# Side-chain substitutions in a minibinder against a Bacillales SH3b domain-containing protein

The site on this SH3b domain-containing protein from Bacillales posed a mixed chemical problem: tyrosine rings and other hydrophobic groups lay among threonines and acidic side chains. A binder had to cover the former while accommodating the latter. The starting point was a helical minibinder of 74 residues. All structures and binding effects described here were computed, not measured in a laboratory.

Target sequence: MFKKVALSIASVAVAGTVLFAGQSVTEAKFYPVQKTGSGLDLRTTPTINGLRTESNIPDGTQLWLYCYVNGESYMGTKVWDYVDDNGYSGEVDYGYAPDYFIKTGSSKPVVGYCSF

Starting binder sequence: NELEKLLEELEKSPLSKNEKYVYKFQLYVQYGESEKQDELVEEIKKNIDDPKEVKKLAKELARLIYEHWIAKNQ

Backbone model:
């Protein structure tokens, strides 16, 4: 009987990748827009009626997420993310967006508080 | 206080209306005056009818936030 299953444990060579984890509570990360249906607006203040810096960013657009603040409550959270639009309209525009519309995979902030 | 003094000097200055909005907003960002930032946004909406002018100003105000955050978090 020669059907030996040689279980090779694949050597995961985790060569010590040095991560500078935790040193940047304000580290930017890419996250897509979600749940807007009609597009996301970015605001100069973390408020629903703040001045729009950019408009109608489609769901799925990848944004740079810099930091968060607490602002006007929206859909059960006061968390607003300070982002840039990754050049969506040709130039990079900045602003706040409700965290509800940013697909971070967490209901809690995934970046540091905006330390001003 | 220091912020009040700076605001008084700004109001006396020969700067344009929009330049005063920009510098006021910058001061409110630097001093963490989030409520005053909101009030200034409402003032801008009342006093400027041209949507292109408002959007240009809005982009400038948001860039001030980015620049302040970068300077603070280098």
């Amino acid at each position: 009987m020669f059907k030996k299953v040689a279980l090779s444990i694949a050597s995961v060579a985790v060569a010590g990748t040095v991560l500078f984890a935790g040193q940047s509570v304000t580290e930017a990360k890419f996250y897509p827009v979600q749940k807007t249906g009609s597009g996301l607006d970015l605001r100069t203040t973390p408020t629903i009626n703040g001045l729009r810096t950019e408009s109608n960013i489609p769901d799925g657009t990848q944004l740079w997420l810099y930091c968060y603040v607490n602002g006007e409550s929206y859909m059960g959270t006061k968390v607003w993310d300070y982002v840039d639009d990754n050049g969506y309209s040709g130039e990079v525009d900045y602003g706040y967006a409700p965290d509800y519309f940013i697909k971070t995979g967490s209901s809690k902030p995934v970046v540091g508080y905006c330390s001003f | 206080n220091e912020l009040e003094k700076l605001l008084e000097e700004l109001e006396k200055s020969p700067l344009s209306k929009n330049e005063k909005y920009v510098y006021k907003f910058q001061l409110y960002v630097q001093y963490g005056e989030s409520e005053k930032q909101d009030e200034l946004v409402e003032e801008i909406k009342k006093n400027i009818d041209d949507p292109k002018e408002v959007k240009k100003l809005a982009k400038e105000l948001a860039r001030l936030i980015y620049e302040h955050w970068i300077a603070k978090n280098q």

Each mutant was made from, and compared with, the working design, meaning the best binder up to that point.

## Tyrosine 66 to phenylalanine

Binder Tyr66, in helix 4, lay against target Tyr66, Tyr82 and Tyr94, its backbone hydrogen-bonded to Tyr82. When phenylalanine was evaluated, the resulting binder was predicted to be about as tight as the working design, which was retained. The pose shifted and the hydrogen bond disappeared, but all three ring contacts survived, suggesting that the hydroxyl was dispensable.

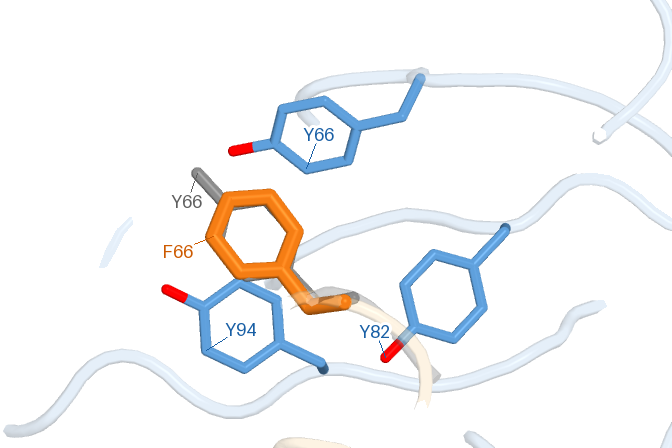
Tyrosine 66 (gray) to phenylalanine (orange), with target Tyr66, Tyr82 and Tyr94 in blue. Each close-up shows one of several predicted models, with close polar atoms joined by dashes; the text counts only contacts that most of the models share.

## Valine 41 to isoleucine, alanine 58 to methionine and tryptophan 69 to tyrosine

Binder Val41 touched target Gly50 and Leu51, Ala58 touched target Leu51 and Thr53, and Trp69 covered target Tyr66, Cys67, Cys114 and Phe116. One would expect this mutant to bind far more weakly than the working design. No reliable complex emerged. Crowding at position 58 was plausible, but no single substitution could be blamed.

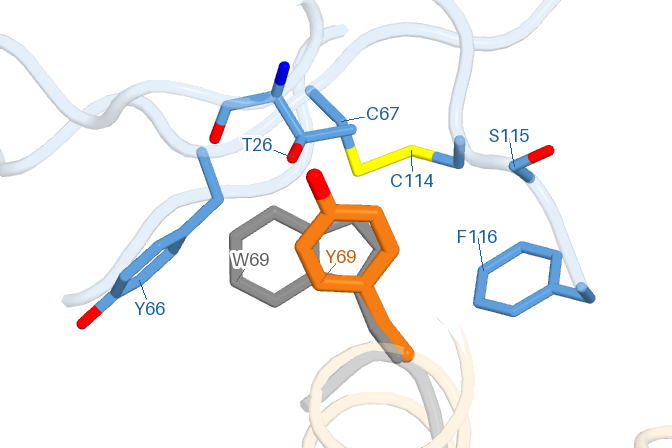
Tryptophan 69 to tyrosine, overlaid on the earlier pose beside target Tyr66, Cys67 and Phe116.

## Lysine 45 to asparagine, leucine 61 to phenylalanine and asparagine 73 to leucine

Binder Lys45 hydrogen-bonded to the target's Asn49 backbone and rested on its Leu51. Binder Leu61 met target Thr44, while Asn73 grazed target Ser115. Predicted affinity following these substitutions turned out much lower. The binder could not be placed confidently, so loss of the lysine's reach remained only one possible cause.

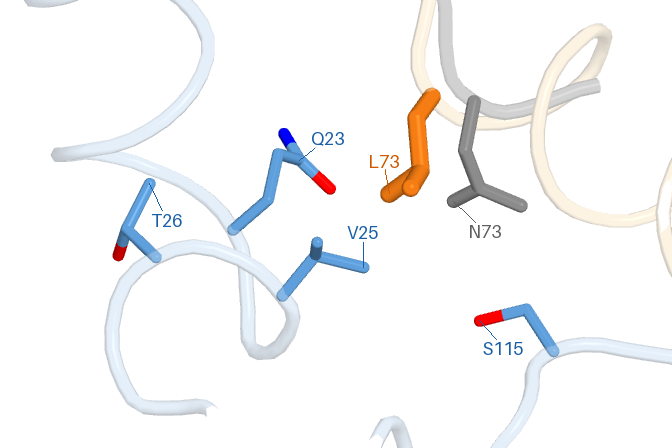
Asparagine 73 to leucine, near target Gln23, Thr26 and Ser115.

## Isoleucine 65 to methionine

Binder Ile65, in helix 4, sat against target Tyr82, Tyr96 and Phe116. The methionine mutant gained predicted affinity and became the working design. Met65 kept the same partners, and its flexible, unbranched chain may have fitted their rings better. Elsewhere, binder Phe25, Val29 and Arg63 gained contacts with target Thr45, Phe116 and Tyr94, respectively, while binder Tyr66 lost its hold on target Tyr82.

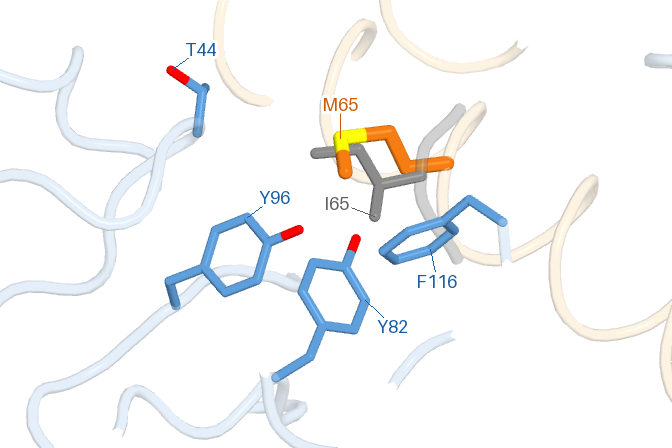
Isoleucine 65 to methionine, among target Tyr82, Tyr96 and Phe116.

## Isoleucine 44 to tyrosine

Binder Ile44, in helix 3, was one of several residues surrounding target Leu51. Tyrosine appeared to leave computed affinity far lower. No dependable pose was found; the large, polar-tipped ring may not have fitted this compact cluster.

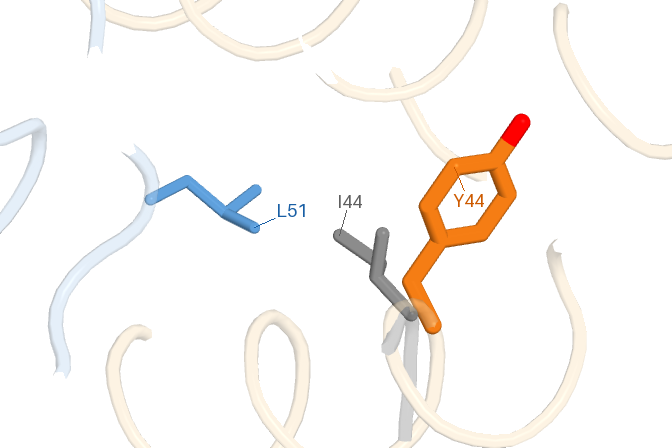
Isoleucine 44 to tyrosine, beside target Leu51.

## Glutamine 37 to asparagine

Binder Gln37, in helix 3, only brushed target Thr45. With asparagine under evaluation, the result was a looser predicted binder than the working design. The shorter amide still brushed Thr45, but the pose moved: binder Met65 lost target Tyr96, while binder Tyr66 regained target Tyr82. The cost was therefore probably indirect.

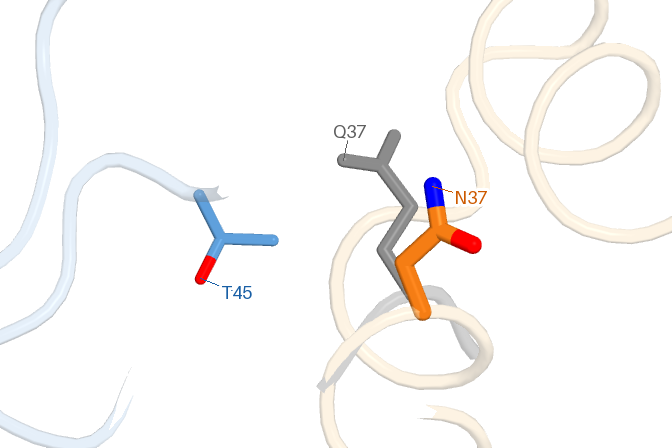
Glutamine 37 to asparagine, beside target Thr45.

## Glutamine 30 to phenylalanine, tryptophan 69 to isoleucine and asparagine 73 to tyrosine

Binder Gln30 and Asn73 grazed target Val5 and Ser115, respectively, while Trp69 covered target Tyr66, Cys67 and Phe116. This mutant would be expected to bind more weakly than the working design.

In an altered pose, Phe30 reached target Ile9, Tyr73 hydrogen-bonded to the target's Tyr113 backbone, and Ile69 exchanged target Tyr66 for Tyr82. Binder His68 lost target Phe116. Removing the broad indole may have outweighed the new contacts, although its effect was not isolated.

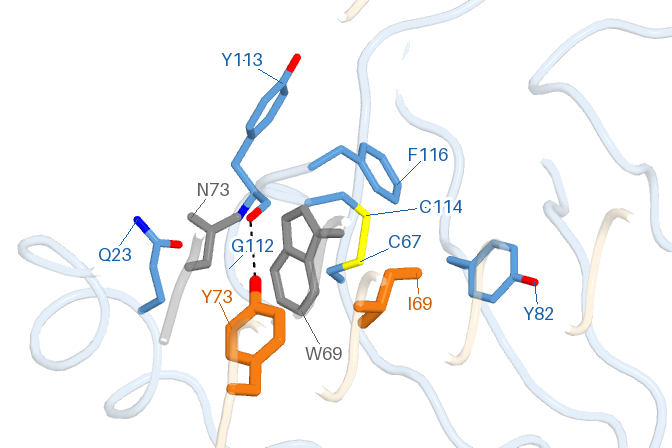
Tryptophan 69 to isoleucine and asparagine 73 to tyrosine, with target Cys67, Tyr82, Tyr113 and Phe116.

## Lysine 59 to asparagine

Binder Lys59, in helix 4, lay along target Thr53 and Asp93 and formed a salt bridge with the latter. The asparagine mutant lost a great deal of predicted affinity and had no trustworthy pose. A short, neutral amide could presumably replace neither the charge nor the packing of lysine.

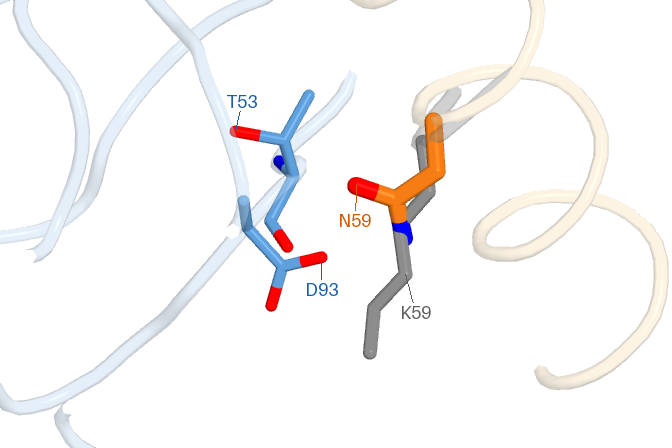
Lysine 59 to asparagine, with target Thr53 and Asp93.

## Glutamine 30 to isoleucine, alanine 58 to valine and alanine 62 to serine

Binder Gln30 skimmed target Val5, and Ala58 met target Leu51 and Thr53. Binder Ala62 touched target Tyr94, its backbone hydrogen-bonded to target Tyr82. Together, the substitutions seemed to leave modelled affinity lower.

Ile30 grazed target Phe116, Val58 added target Thr44, and Ser62 hydrogen-bonded to the target's Tyr94 backbone. However, the pose shifted, and the losses included the salt bridge from binder Lys55 to target Glu54. The branched valine may have displaced helix 4, though the other substitutions could have contributed.

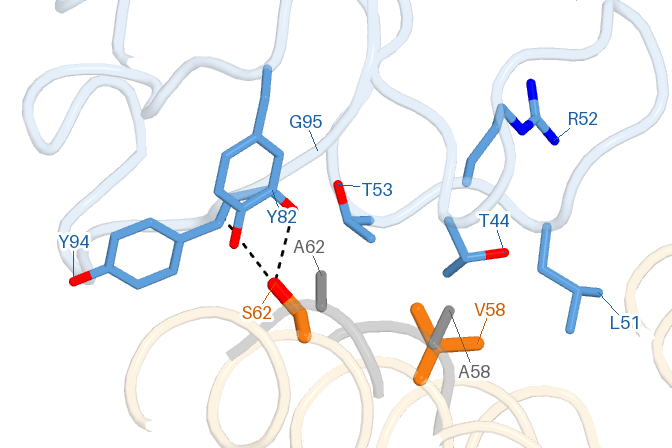
Alanine 58 to valine and alanine 62 to serine, with target Thr44, Leu51, Thr53 and Tyr94.

## Leucine 6 to alanine

Binder Leu6, in helix 1, rested on target Met1. Here it was alanine that was evaluated, and the mutant was predicted to bind about as tightly as the working design, which stayed in place. Ala6 made no persistent contact, while a change of pose brought binder Trp69 onto target Cys114. The Met1 contact apparently mattered little.

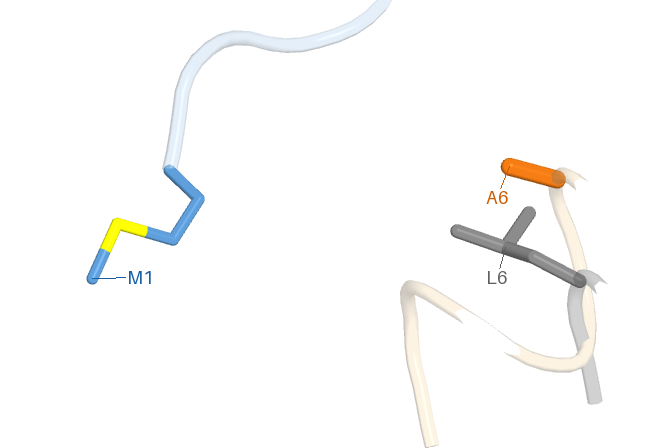
Leucine 6 to alanine, near target Met1.

## Valine 29 to asparagine

Binder Val29, in helix 2, leaned on target Phe116. One would expect the asparagine mutant to bind about as tightly as the working design, and it was not adopted. Asn29 scarcely reached the ring in the shifted pose, suggesting that this contact was secondary.

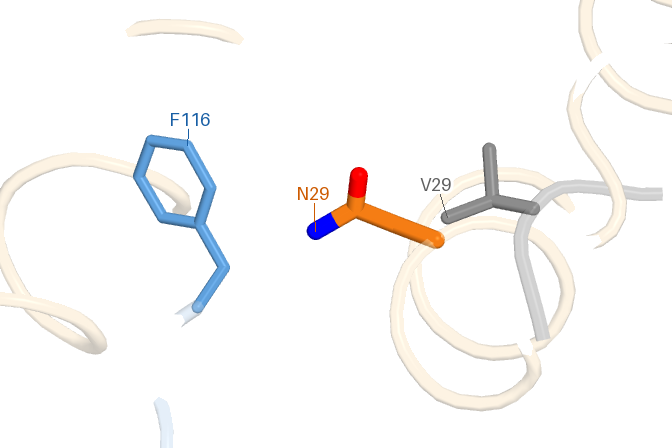
Valine 29 to asparagine, beside target Phe116.

## Aspartate 38 to arginine

Binder Asp38, in helix 3, made glancing contact with target Thr45 and Thr47. Computed affinity following the change to arginine turned out lower. Arg38 settled against target Thr45 and the pose moved, but the contacts did not explain the decline.

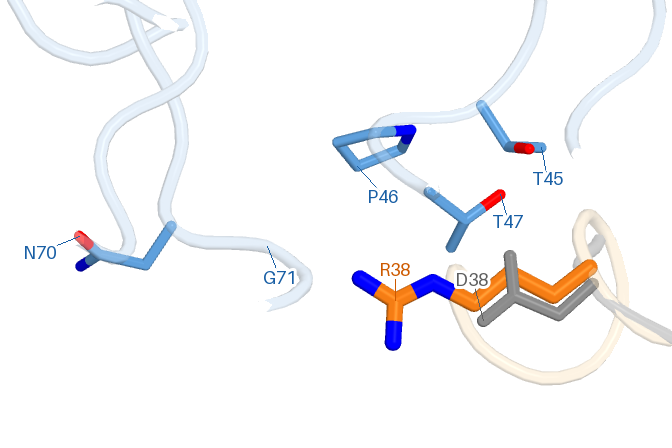
Aspartate 38 to arginine, near target Thr45, Pro46 and Thr47.

## Alanine 58 to glutamine

The methyl group of binder Ala58, in helix 4, faced target Leu51 and Thr53. The glutamine mutant lost predicted affinity heavily, and its placement was uncertain. The helix probably approached the target too closely here to admit a long, polar side chain.

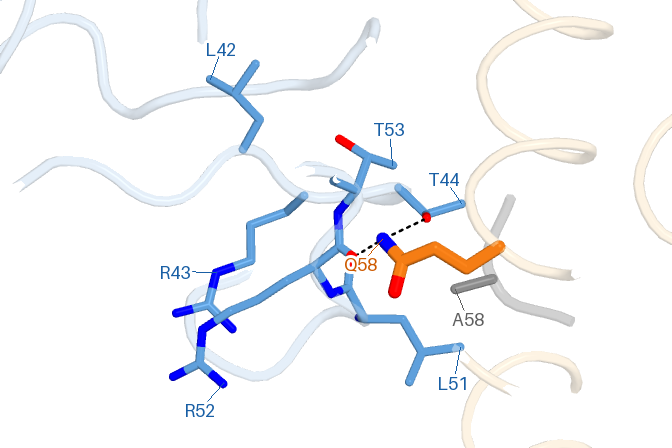
Alanine 58 to glutamine, among target Thr44, Leu51 and Thr53.

## Leucine 61 to lysine

Binder Leu61, in helix 4, lightly touched target Thr44 and Leu51. Lysine appeared to leave predicted affinity lower. It met target Thr44 and hydrogen-bonded to its backbone, but the pose changed, separating binder Phe25, Val29 and Ile44 from target Thr45, Phe116 and Leu51, respectively. The new bond seemingly did not repay the lost packing.

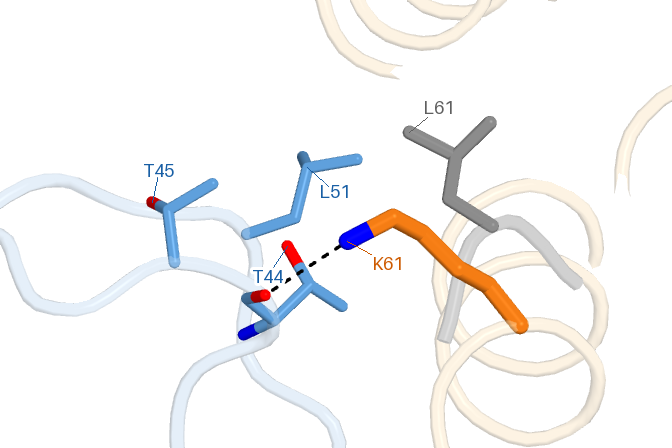
Leucine 61 to lysine, with target Thr44, Thr45 and Leu51.

## Alanine 58 to asparagine

Binder Ala58, against target Leu51 and Thr53, was next replaced by asparagine. The resulting binder was predicted to be far looser than the working design, with no credible pose. As with glutamine, the likely difficulty was fitting an amide, and satisfying its hydrogen bonds, in space suited to a methyl group.

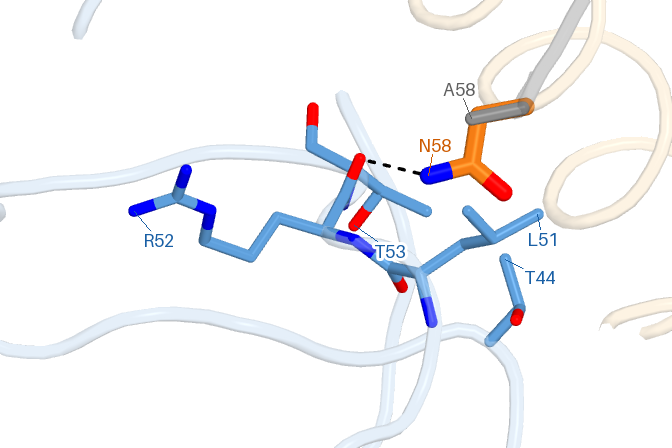
Alanine 58 to asparagine, among target Thr44, Leu51, Arg52 and Thr53.

## Lysine 5 to glutamate, alanine 62 to histidine and arginine 63 to lysine

Binder Lys5 had no stable target partner. Binder Ala62 and Arg63 both touched target Tyr94, and the alanine's backbone hydrogen-bonded to target Tyr82. This mutant would be expected to bind more tightly, and all three substitutions entered the working design.

His62 nestled among target Thr44, Thr53, Tyr82, Tyr94 and Tyr96, hydrogen-bonding to Tyr82 and the Thr44 backbone. Neither Glu5 nor Lys63 made lasting contact. As the pose shifted, binder Leu6 met target Lys4, Val5 and Ser8, and binder His68 left target Phe116. An imidazole, both aromatic and polar, plausibly suited this hydroxyl-rich pocket, but the gain could be assigned only to the combination.

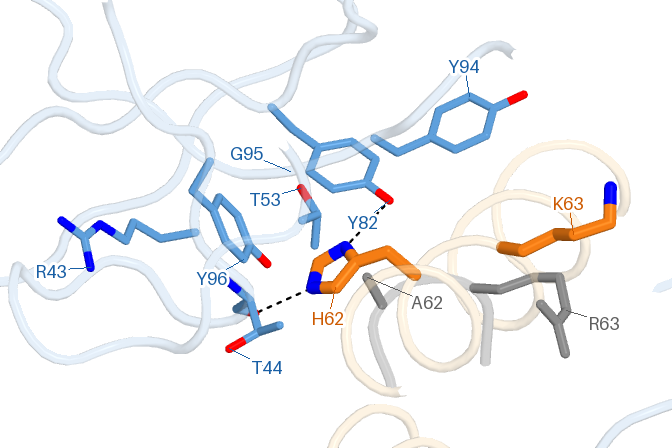
Alanine 62 to histidine and arginine 63 to lysine, with target Thr44, Thr53, Tyr82, Tyr94 and Tyr96.

## Tyrosine 66 to phenylalanine, alongside His62 and Met65

Binder Tyr66 now contacted target Tyr66 and Tyr94. Modelled affinity following the change to phenylalanine turned out higher, and the substitution was carried forward. Phe66 kept both partners, while binder Gln30 gained a hydrogen bond to target Ser8. Because the same substitution had earlier been neutral, its benefit probably depended on the altered neighbours or pose; the local contacts alone did not explain it.

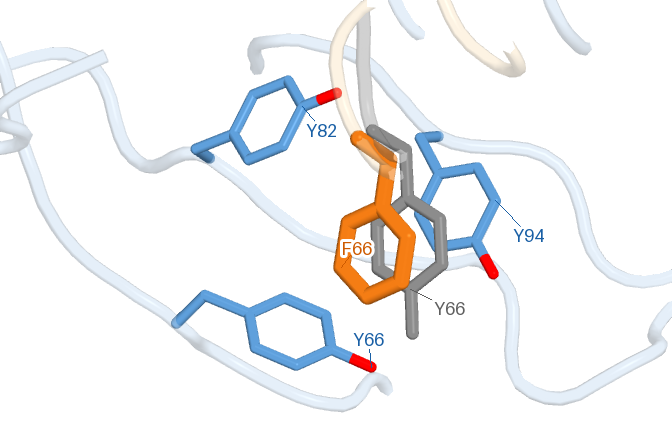
Tyrosine 66 to phenylalanine, with target Tyr66, Tyr82 and Tyr94.

## Serine 13 to phenylalanine

Binder Ser13, in a loop, lay against target Phe2. The phenylalanine mutant roughly kept its predicted affinity and was not taken forward. The new ring found no consistent partner, and binder Glu9 lost hydrogen bonds to the target backbone at Lys3 and Lys4. These contacts presumably contributed little.

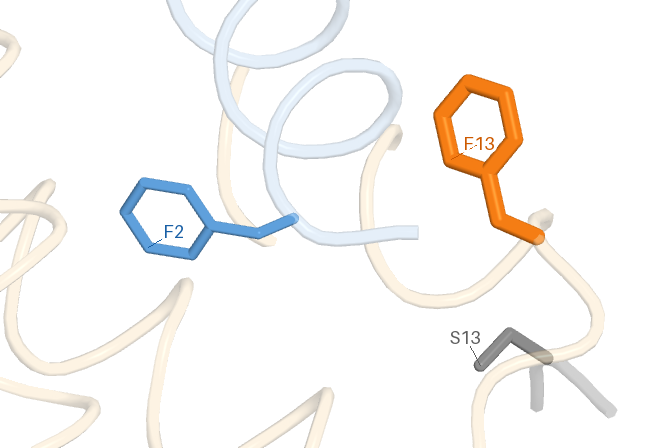
Serine 13 to phenylalanine, near target Phe2.

## Glutamate 5 to serine, aspartate 38 to leucine and lysine 45 to methionine

Binder Glu5 by now formed a salt bridge with target Lys4, and Asp38 skimmed target Thr45 and Thr47. Binder Lys45 touched target Leu51 and hydrogen-bonded to the target's Asn49 backbone. The substitutions seemed to leave computed affinity much lower, and no reliable complex was obtained. Methionine could not donate the lysine's hydrogen bond, a possible cause that was inseparable from the removal of the two acidic groups.

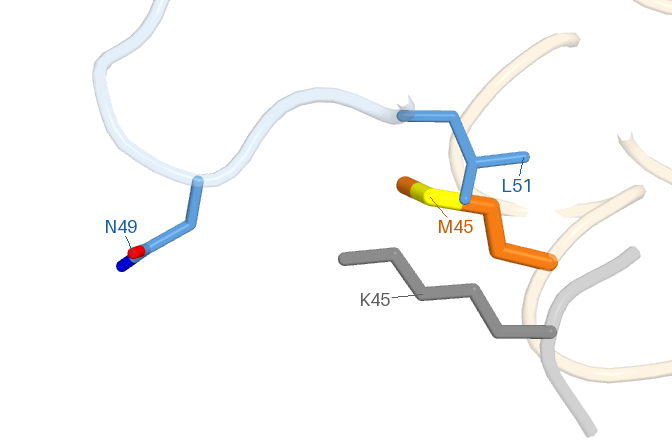
Lysine 45 to methionine, with target Asn49 and Leu51.

## The final design and the preferences of the target

The best design combined lysine 5 to glutamate, alanine 62 to histidine, arginine 63 to lysine, isoleucine 65 to methionine and tyrosine 66 to phenylalanine. It was predicted to bind far better than the starting binder, through a confidently modelled interface.

Final binder sequence: NELEELLEELEKSPLSKNEKYVYKFQLYVQYGESEKQDELVEEIKKNIDDPKEVKKLAKELHKLMFEHWIAKNQ

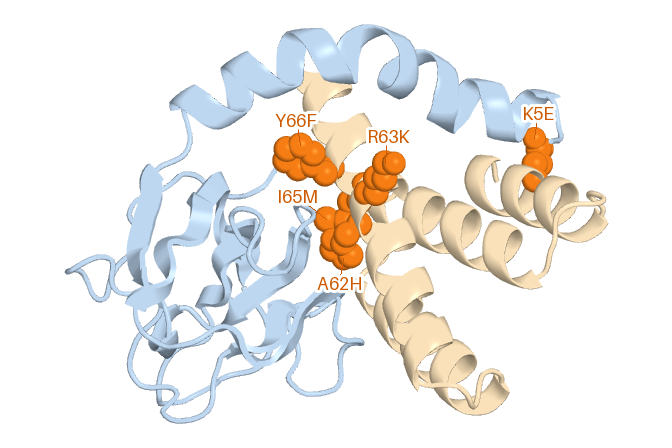
The final complex, with the target pale blue, the binder pale orange and side chains that differ from the start as orange spheres.

The predictions favored an interface carried by binder helix 4. Against the target's tyrosines and Phe116, they preferred flexible methionine at 65, phenylalanine at 66 in the final setting, and, on the evidence of combined substitutions only, histidine at 62 and tryptophan at 69. Around target Leu51, they favored small Ala58 and aliphatic Ile44 and Leu61. Lysine was preferred at binder position 59, opposite target Glu91 and Asp93, and possibly at 45, which was never changed alone.

The predictions argued against larger or polar side chains at binder position 58, tyrosine at 44, positive charge at 38 or 61, and shortening Gln37 or Lys59. Peripheral positions 6, 13 and 29 tolerated the substitutions tried. New contacts alone did not ensure tighter predicted binding, particularly when established packing or salt bridges were given up to make them.